# Mutations in a minibinder against a Tenacibaculum DUF3887 protein

The target was a DUF3887 domain-containing protein from Tenacibaculum.

Target sequence: MKKMICIILLLCVSQVSFAQTDADYEKLVEKITDLINTKDIKSIYDLFSEPLKKENSFENFEKSILGYQEELGKITSTEFWMEGELGNCYLLEFEQASMVLIVKLLSDNKISVFNVEEY

Starting binder sequence: SELVEEAIELADLFQRRYSEGASREELRAIMKALRAVAKELSEEELEEVYDVLSKRHDPGFVRMALRQVTA

The two are predicted to dock like this:
């Protein structure tokens, strides 16, 4: 299929989705930001899907997140960056540095992917 | 190659439209086009795309974006 036609078809086909809405992700990221800044890491963990909890113990998750907060300070802003194959990517601006949050929501609004990475 | 040039053009377009505040739907469409092209690239061609884009964009952003499109 020619490049032009492929681009048009991708636009049309991409409208068919059962994924959570952009608004669902905005609410999630706002909530995550507040919970990190108030050190309520348990409330974030309670949003994890059961498979994600099995991959990540609460103790390790909490230590990781509080470690970022201790080193980098509070999150001062967030910004949507892109939808990637690994998840929706948000820029998290901490007081001392920027990080990327990669996150996926399931249809029941449980989190199936949660990664905070340097770039 | 034409595919390498196309990937570079799409990545540049994404960054420009992103910085201009384009809608998420437009950015989503650009990203899908870039993914389609990137899947046809060899590892050597992806390295060339990375090298070119890193000269004019933040290399960390380029690396993360390419990871997201080729995963």
């Amino acid at each position: 299929m020619k490049k032009m036609i492929c681009i048009i078809l991708l636009l049309c086909v991409s409208q068919v989705s059962f994924a959570q809405t952009d608004a669902d992700y905005e609410k999630l990221v706002e909530k995550i930001t507040d919970l990190i800044n108030t050190k309520d890491i348990k409330s974030i963990y309670d949003l994890f899907s059961e498979p994600l909890k099995k991959e990540n113990s609460f103790e390790n998750f909490e230590k990781s997140i509080l470690g970022y907060q201790e080193e980098l300070g509070k999150i001062t802003s967030t910004e949507f960056w892109m939808e990637g194959e690994l998840g929706n990517c948000y820029l998290l601006e901490f007081e001392q540095a920027s990080m990327v949050l990669i996150v996926k929501l399931l249809s029941d609004n449980k989190i199936s992917v949660f990664n905070v990475e340097e770039y | 190659s034409e595919l390498v040039e196309e990937a570079i053009e799409l990545a540049d377009l994404f960054q420009r439209r992103y910085s201009e505040g384009a809608s998420r739907e437009e950015l989503r469409a650009i990203m899908k086009a870039l993914r389609a092209v990137a899947k046809e690239l060899s590892e050597e061609e992806l390295e060339e795309v990375y090298d070119v884009l890193s000269k004019r964009h933040d290399p960390g952003f380029v690396r993360m974006a390419l990871r997201q499109v080729t995963a």

All structures and binding outcomes described here were predicted by computation, not measured.

## Tyr18Phe and Met64Gly

Binder Tyr18, in helix 1, hydrogen-bonded to target Glu79 and the Phe80 backbone and packed against Trp81. Binder Met64, in helix 4, lay against target Trp81, Val100 and Glu117. The double mutant was computed to be strongly unfavorable. No reliable binding pose emerged, so the loss of the hydroxyl and of the methionine side chain could only be suspected as causes.

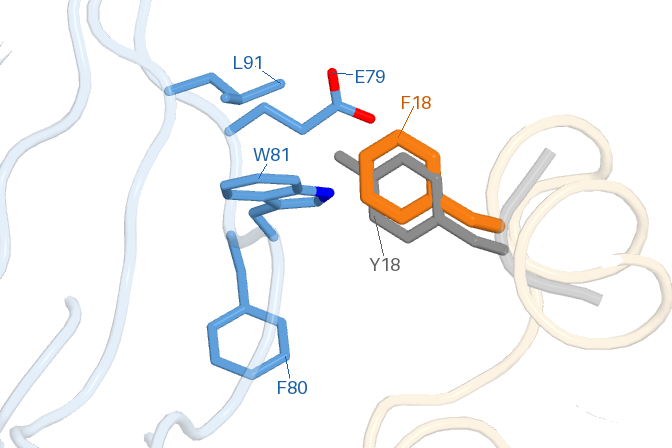
Tyr18Phe beside target Glu79, Phe80 and Trp81, with the old side chain gray, the new one orange and target residues blue. Throughout, dashed lines are the polar contacts of just the one model drawn; only those that persist from model to model count as bonds in the text.

## Gln68Ile

Binder Gln68, in helix 4, contacted target Met82, Gly84, Leu86 and Cys89 and hydrogen-bonded to the Glu85 and Leu86 backbone. Isoleucine here was computed to be unfavorable. It touched target Trp81, Met82 and Cys89 but lost Gly84 through Leu86, suggesting that a short, branched side chain fitted this turn poorly.

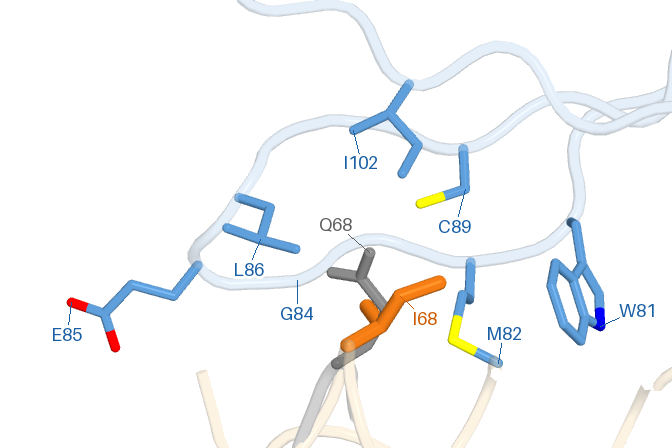
Gln68Ile with target Trp81, Met82, Gly84, Glu85, Leu86 and Cys89.

## Met31Leu and Gln68His

Binder Met31, in helix 2, rested on target Met82, while binder Gln68 spanned Met82 and the neighboring turn. Together, the mutations were computed to be unfavorable. Leucine kept the Met82 contact; histidine reached target Ile102 but lost Met82 and the side-chain hydrogen bonds. Its rigid ring may have fitted less well, although neither mutation was tested alone.

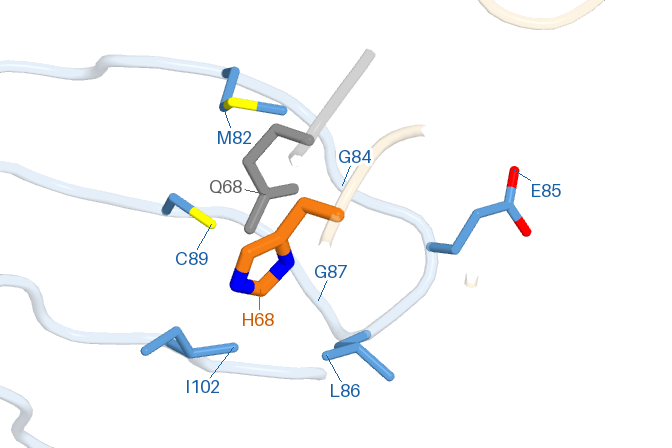
Gln68His with target Met82, Gly84, Leu86, Cys89 and Ile102.

## Glu5Arg

Binder Glu5, in helix 1, had no stable contact with the target. Reversing its charge was computed to be essentially neutral. Arginine also made no lasting contact, consistent with a position outside the interface.

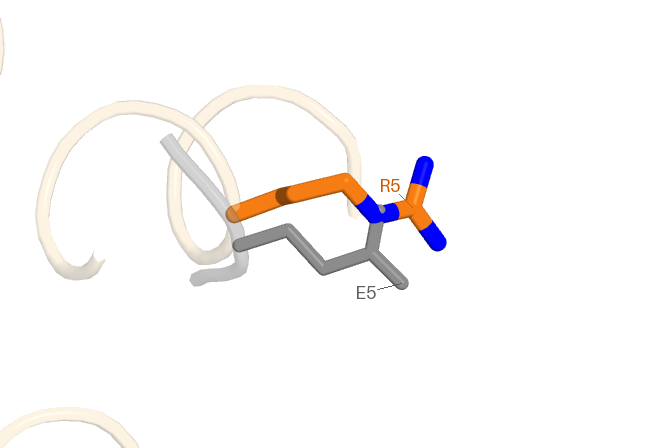
Glu5Arg, with no target residue near enough to be drawn.

## Glu25Ile and Arg35Phe

In binder helix 2, Glu25 made no persistent contact, whereas Arg35 formed a salt bridge with target Glu85 and hydrogen-bonded to the Glu83 backbone. This mutant was computed to be unfavorable. Phenylalanine retained only packing against Glu85, binder Ile25 met target Ser14, and helix 4 lost some packing. Replacing a charge partner with an aromatic ring plausibly contributed, but the effects were not separated.

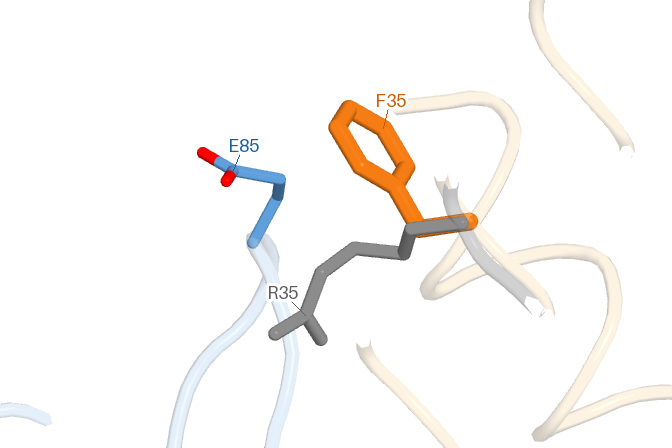
Arg35Phe beside target Glu85, with the old binder overlaid on the new pose.

## Arg24Ile and Ala33Met

Binder Arg24, in helix 2, formed salt bridges with target Asp22 and Glu26 and lay against Phe80; binder Ala33 had no regular partner. The pair was computed to be highly unfavorable. Isoleucine still touched Asp22 and Phe80, and the new methionine did not engage the target. The lost salt bridges to this acidic patch were therefore the likelier cause.

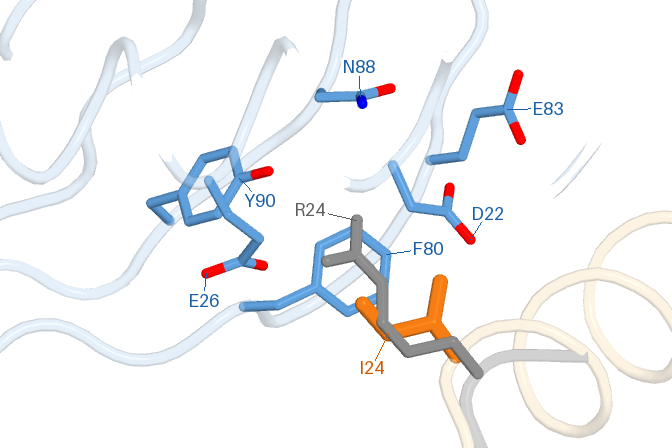
Arg24Ile with target Asp22, Glu26 and Phe80.

## Gly60Lys

Binder Gly60, in helix 4, only grazed target Tyr119. Introducing lysine was computed to be unfavorable. The new side chain packed against Tyr119, so the contacts did not explain the result.

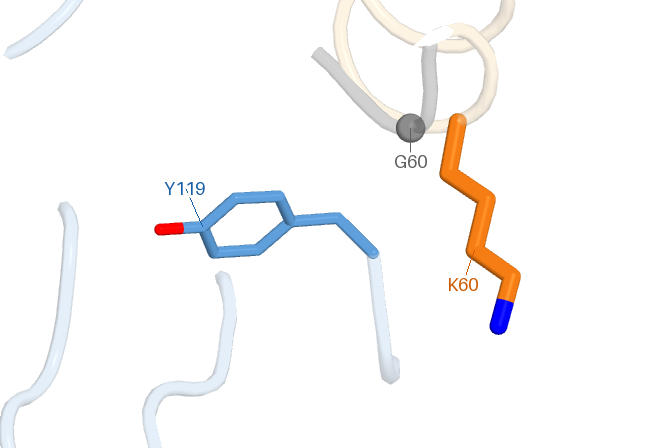
Gly60Lys beside target Tyr119.

## Phe61Met and Met64His

In binder helix 4, Phe61 contacted target Trp81, Leu91 and Tyr119, and Met64 contacted target Trp81, Val100 and Glu117. Their replacement was computed to make little difference, and the starting design remained the running best. Both new residues touched Trp81 and Tyr119, and histidine hydrogen-bonded to the target Glu118 backbone. Continued coverage of Trp81 and the added bond may have offset the lost Leu91 and Val100 packing.

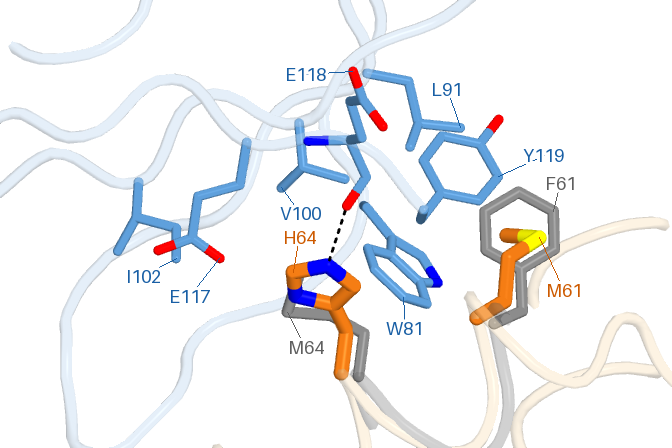
Phe61Met and Met64His with target Trp81, Leu91, Val100, Glu117, Glu118 and Tyr119.

## Ala65Met

Binder Ala65, in helix 4, sat against target Met82. Methionine was computed to be favorable, and this mutant became the running best. The larger side chain only brushed Met82, but binder Arg24 gained a hydrogen bond to target Asn88, and binder Asp58 bonded to and packed against target Tyr119. Binder Met31, Phe61 and Met64 lost some contacts. The benefit was thus probably indirect, arising from a shift in how the binder sat.

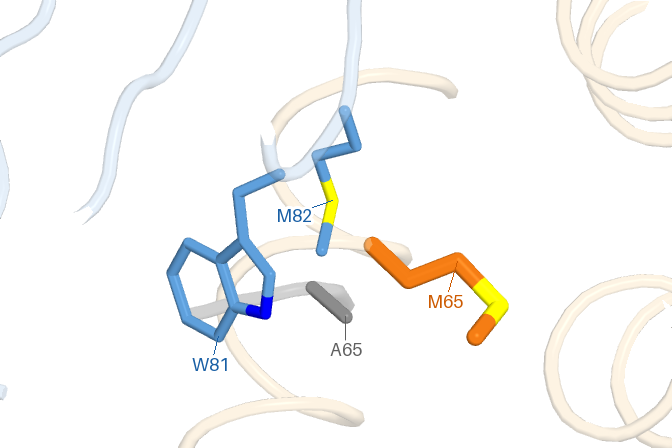
Ala65Met with target Trp81 and Met82.

## Leu27Phe and Phe61Asn

In the running best, binder Leu27 in helix 2 lightly touched target Phe80, and binder Phe61 covered target Trp81 and Met82. This combination was computed to be strongly unfavorable. Binder Phe27 found no stable partner, while Asn61 touched and hydrogen-bonded to target Trp81. Binder Tyr18, Arg35 and Gln68 lost polar interactions. Removal of aromatic bulk at position 61, crowding at position 27, or both may have unsettled the interface.

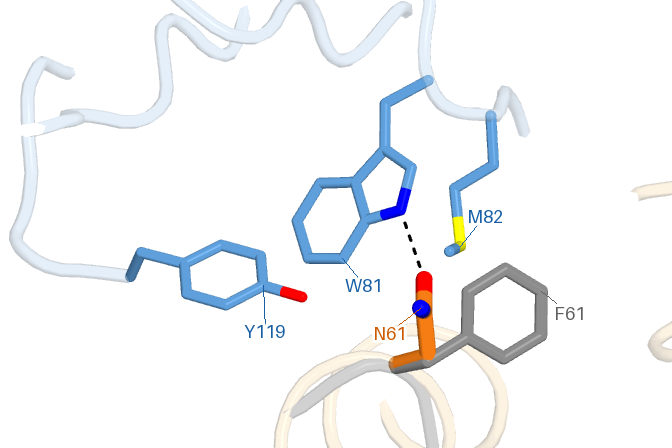
Phe61Asn with target Trp81, Met82 and Tyr119, the old binder overlaid on the new pose.

## Leu41Ala and Gly60Ala

Binder Leu41, in a loop, had no lasting target contact, and Gly60 now skimmed target Trp81. The alanine mutations were computed to be favorable, and both were carried forward. Binder Ala60 packed against target Tyr119, while Ala41 remained unengaged. Since lysine had also reached Tyr119, alanine's small size and helix preference may have mattered more than the contact itself, though Leu41Ala could have contributed.

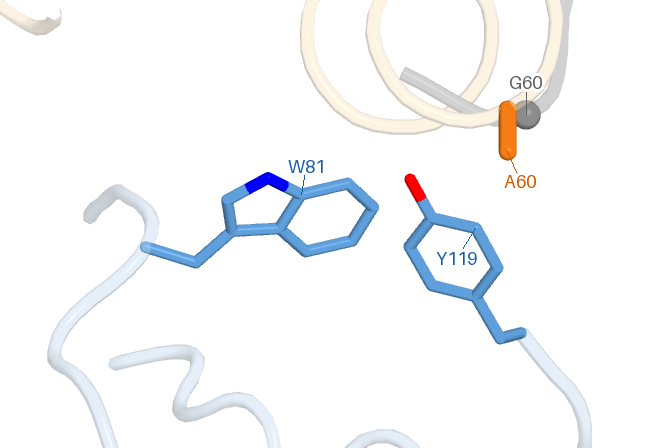
Gly60Ala with target Trp81 and Tyr119.

## Phe14Leu and Gln68Met

Binder Phe14, in helix 1, leaned on target Met82. Binder Gln68 packed against target Met82, Gly84 and Leu86 and hydrogen-bonded to the backbone from Gly84 through Gly87. The mutant was computed to be about neutral and was not retained. Leucine lost Met82, whereas methionine preserved glutamine's packing and its main-chain bond to Glu85. This suggested that fit at position 68 mattered more than side-chain hydrogen bonding.

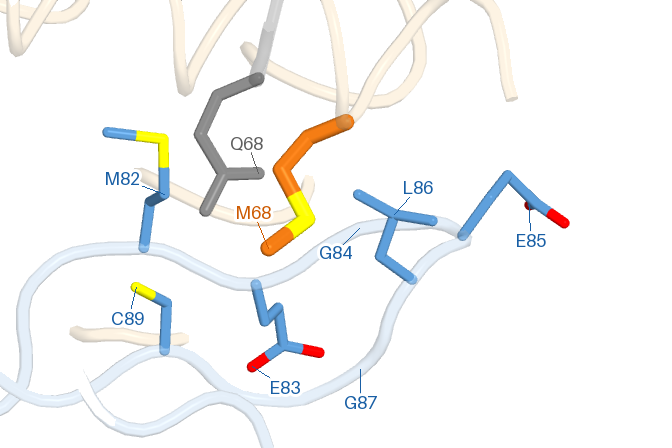
Gln68Met with target Met82, Gly84, Glu85, Leu86 and Gly87.

## Leu27Glu and Gln68Arg

Binder Leu27 lay at the edge of target Phe80, and binder Gln68 occupied the target turn around Glu85. Placing charges at both sites was computed to be highly unfavorable. The complex could not be modeled with confidence, leaving no contacts to interpret. Glutamate may have disturbed the binder's hydrophobic packing, or arginine may have been too large for the turn.

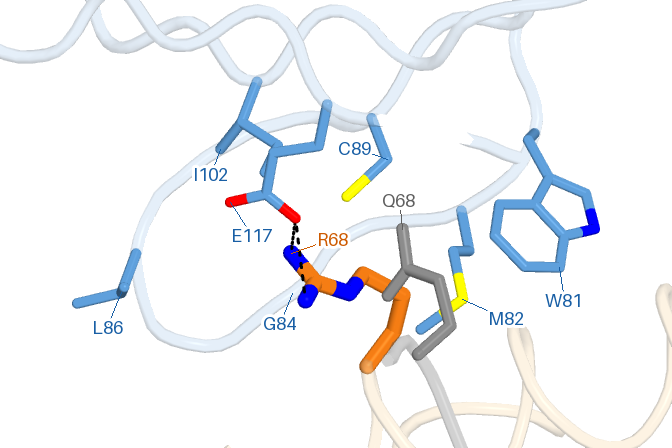
Gln68Arg with target Met82, Gly84, Leu86 and Cys89.

## Phe14Tyr and Ser54Val

Binder Phe14 contacted target Met82, while binder Ser54, in helix 3, had no consistent target partner. Computed to be favorable, this mutant became the running best. Tyrosine kept Met82 and added a hydrogen bond to the target Trp81 backbone; valine stayed off the interface. Binder Tyr18 and Met65 also gained packing against target Phe80 and Met82, respectively. The new hydroxyl's bond to the strand was a plausible cause, but Ser54Val could not be excluded.

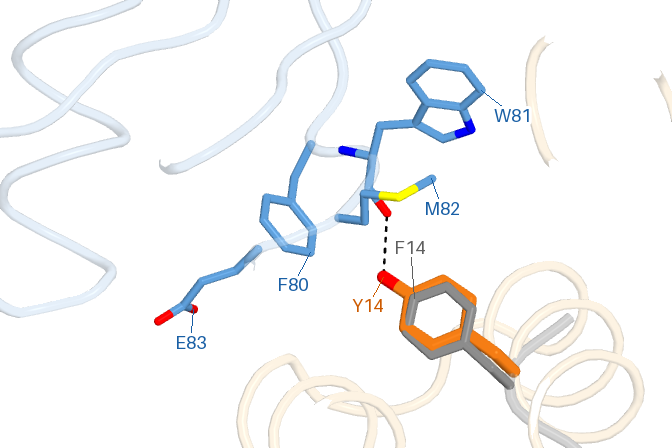
Phe14Tyr with target Phe80, Trp81, Met82 and Glu83.

## Arg28Met and Met64Val

Binder Arg28, in helix 2, formed salt bridges with target Asp22 and Glu83, and binder Met64 nestled against target Trp81, Met82, Cys89 and Ile102. These mutations were computed to be unfavorable. Methionine at position 28 kept only packing against Glu83, and valine no longer reached Ile102. Lost charge pairing, the shorter side chain, or both probably outweighed the contacts gained elsewhere.

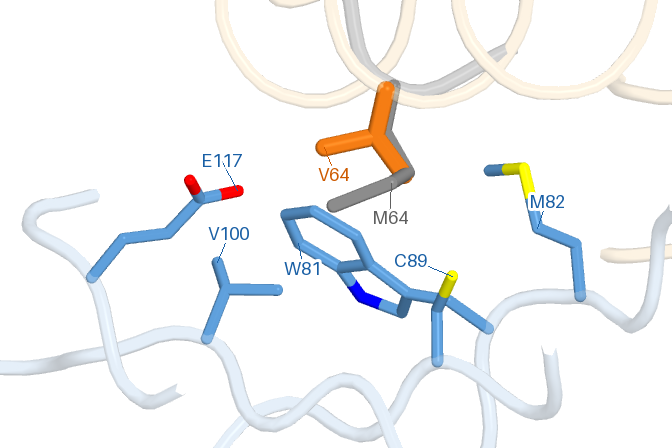
Met64Val with target Trp81, Met82 and Cys89, the old binder overlaid on the new pose.

## Tyr18His and Gln68Met

Binder Tyr18 hydrogen-bonded to target Glu79 and the Phe80 backbone, and binder Gln68 bonded along the target turn. The effect of replacing both was computed to be negligible, and the running best was kept. Histidine lost the Glu79 bond but preserved the Phe80 backbone bond and Trp81 packing. Methionine again covered target Met82, Gly84 and Leu86, now without a hydrogen bond. The retained interactions apparently sufficed, perhaps helped by new packing from binder Met31 and Ala60.

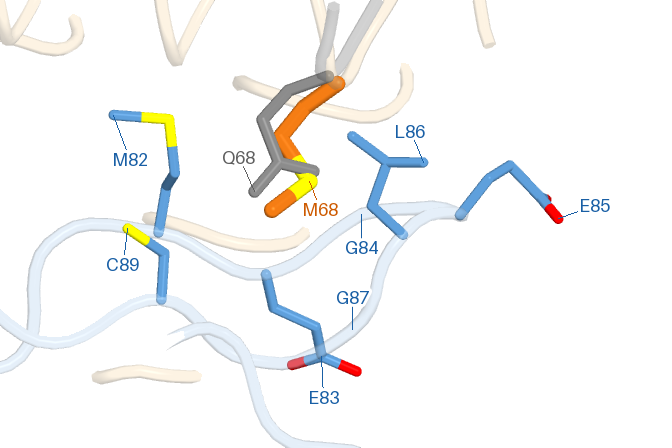
Gln68Met beside target Met82, Gly84, Glu85 and Leu86.

## The final design and the target's preferences

The best design overall carried Phe14Tyr, Leu41Ala, Ser54Val, Gly60Ala and Ala65Met. It was computed to be far more favorable than the start, with a confidently predicted interface.

Final binder sequence: SELVEEAIELADLYQRRYSEGASREELRAIMKALRAVAKEASEEELEEVYDVLVKRHDPAFVRMMLRQVTA

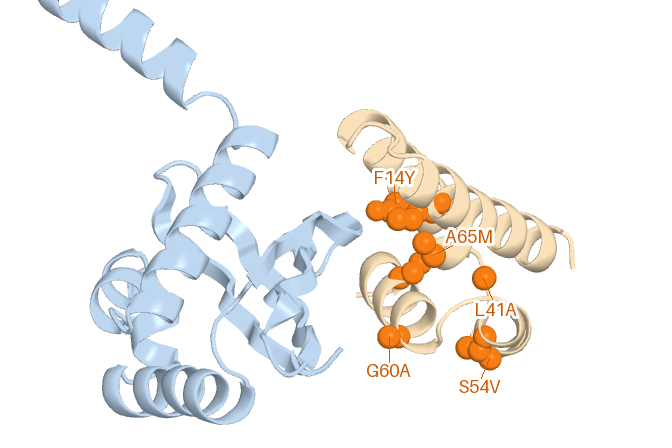
The final complex, with the target pale blue, the binder pale orange and side chains that differ from the start as orange spheres.

The predictions favored a binder that covered target Trp81 and Met82 and paired with the surrounding acidic residues. At binder positions 14 and 18, they favored aromatic side chains able to hydrogen-bond to the target strand's backbone. Arginines at positions 24, 28 and 35 complemented target Asp22, Glu26, Glu83 and Glu85, and binder Arg67 paired with target Glu117. In helix 4, the preferred pattern was alanine at 60, substantial packing side chains at 61 and 64, methionine at 65, and glutamine or methionine at 68 to span target Met82, Gly84 and Leu86.

The predictions argued against lysine at 60 and isoleucine at 68. With less certainty, because the mutations came in pairs, they also disfavored hydrophobic replacements for the helix 2 arginines, phenylalanine at 18, phenylalanine or glutamate at 27, short side chains at 61 or 64, and histidine or arginine at 68.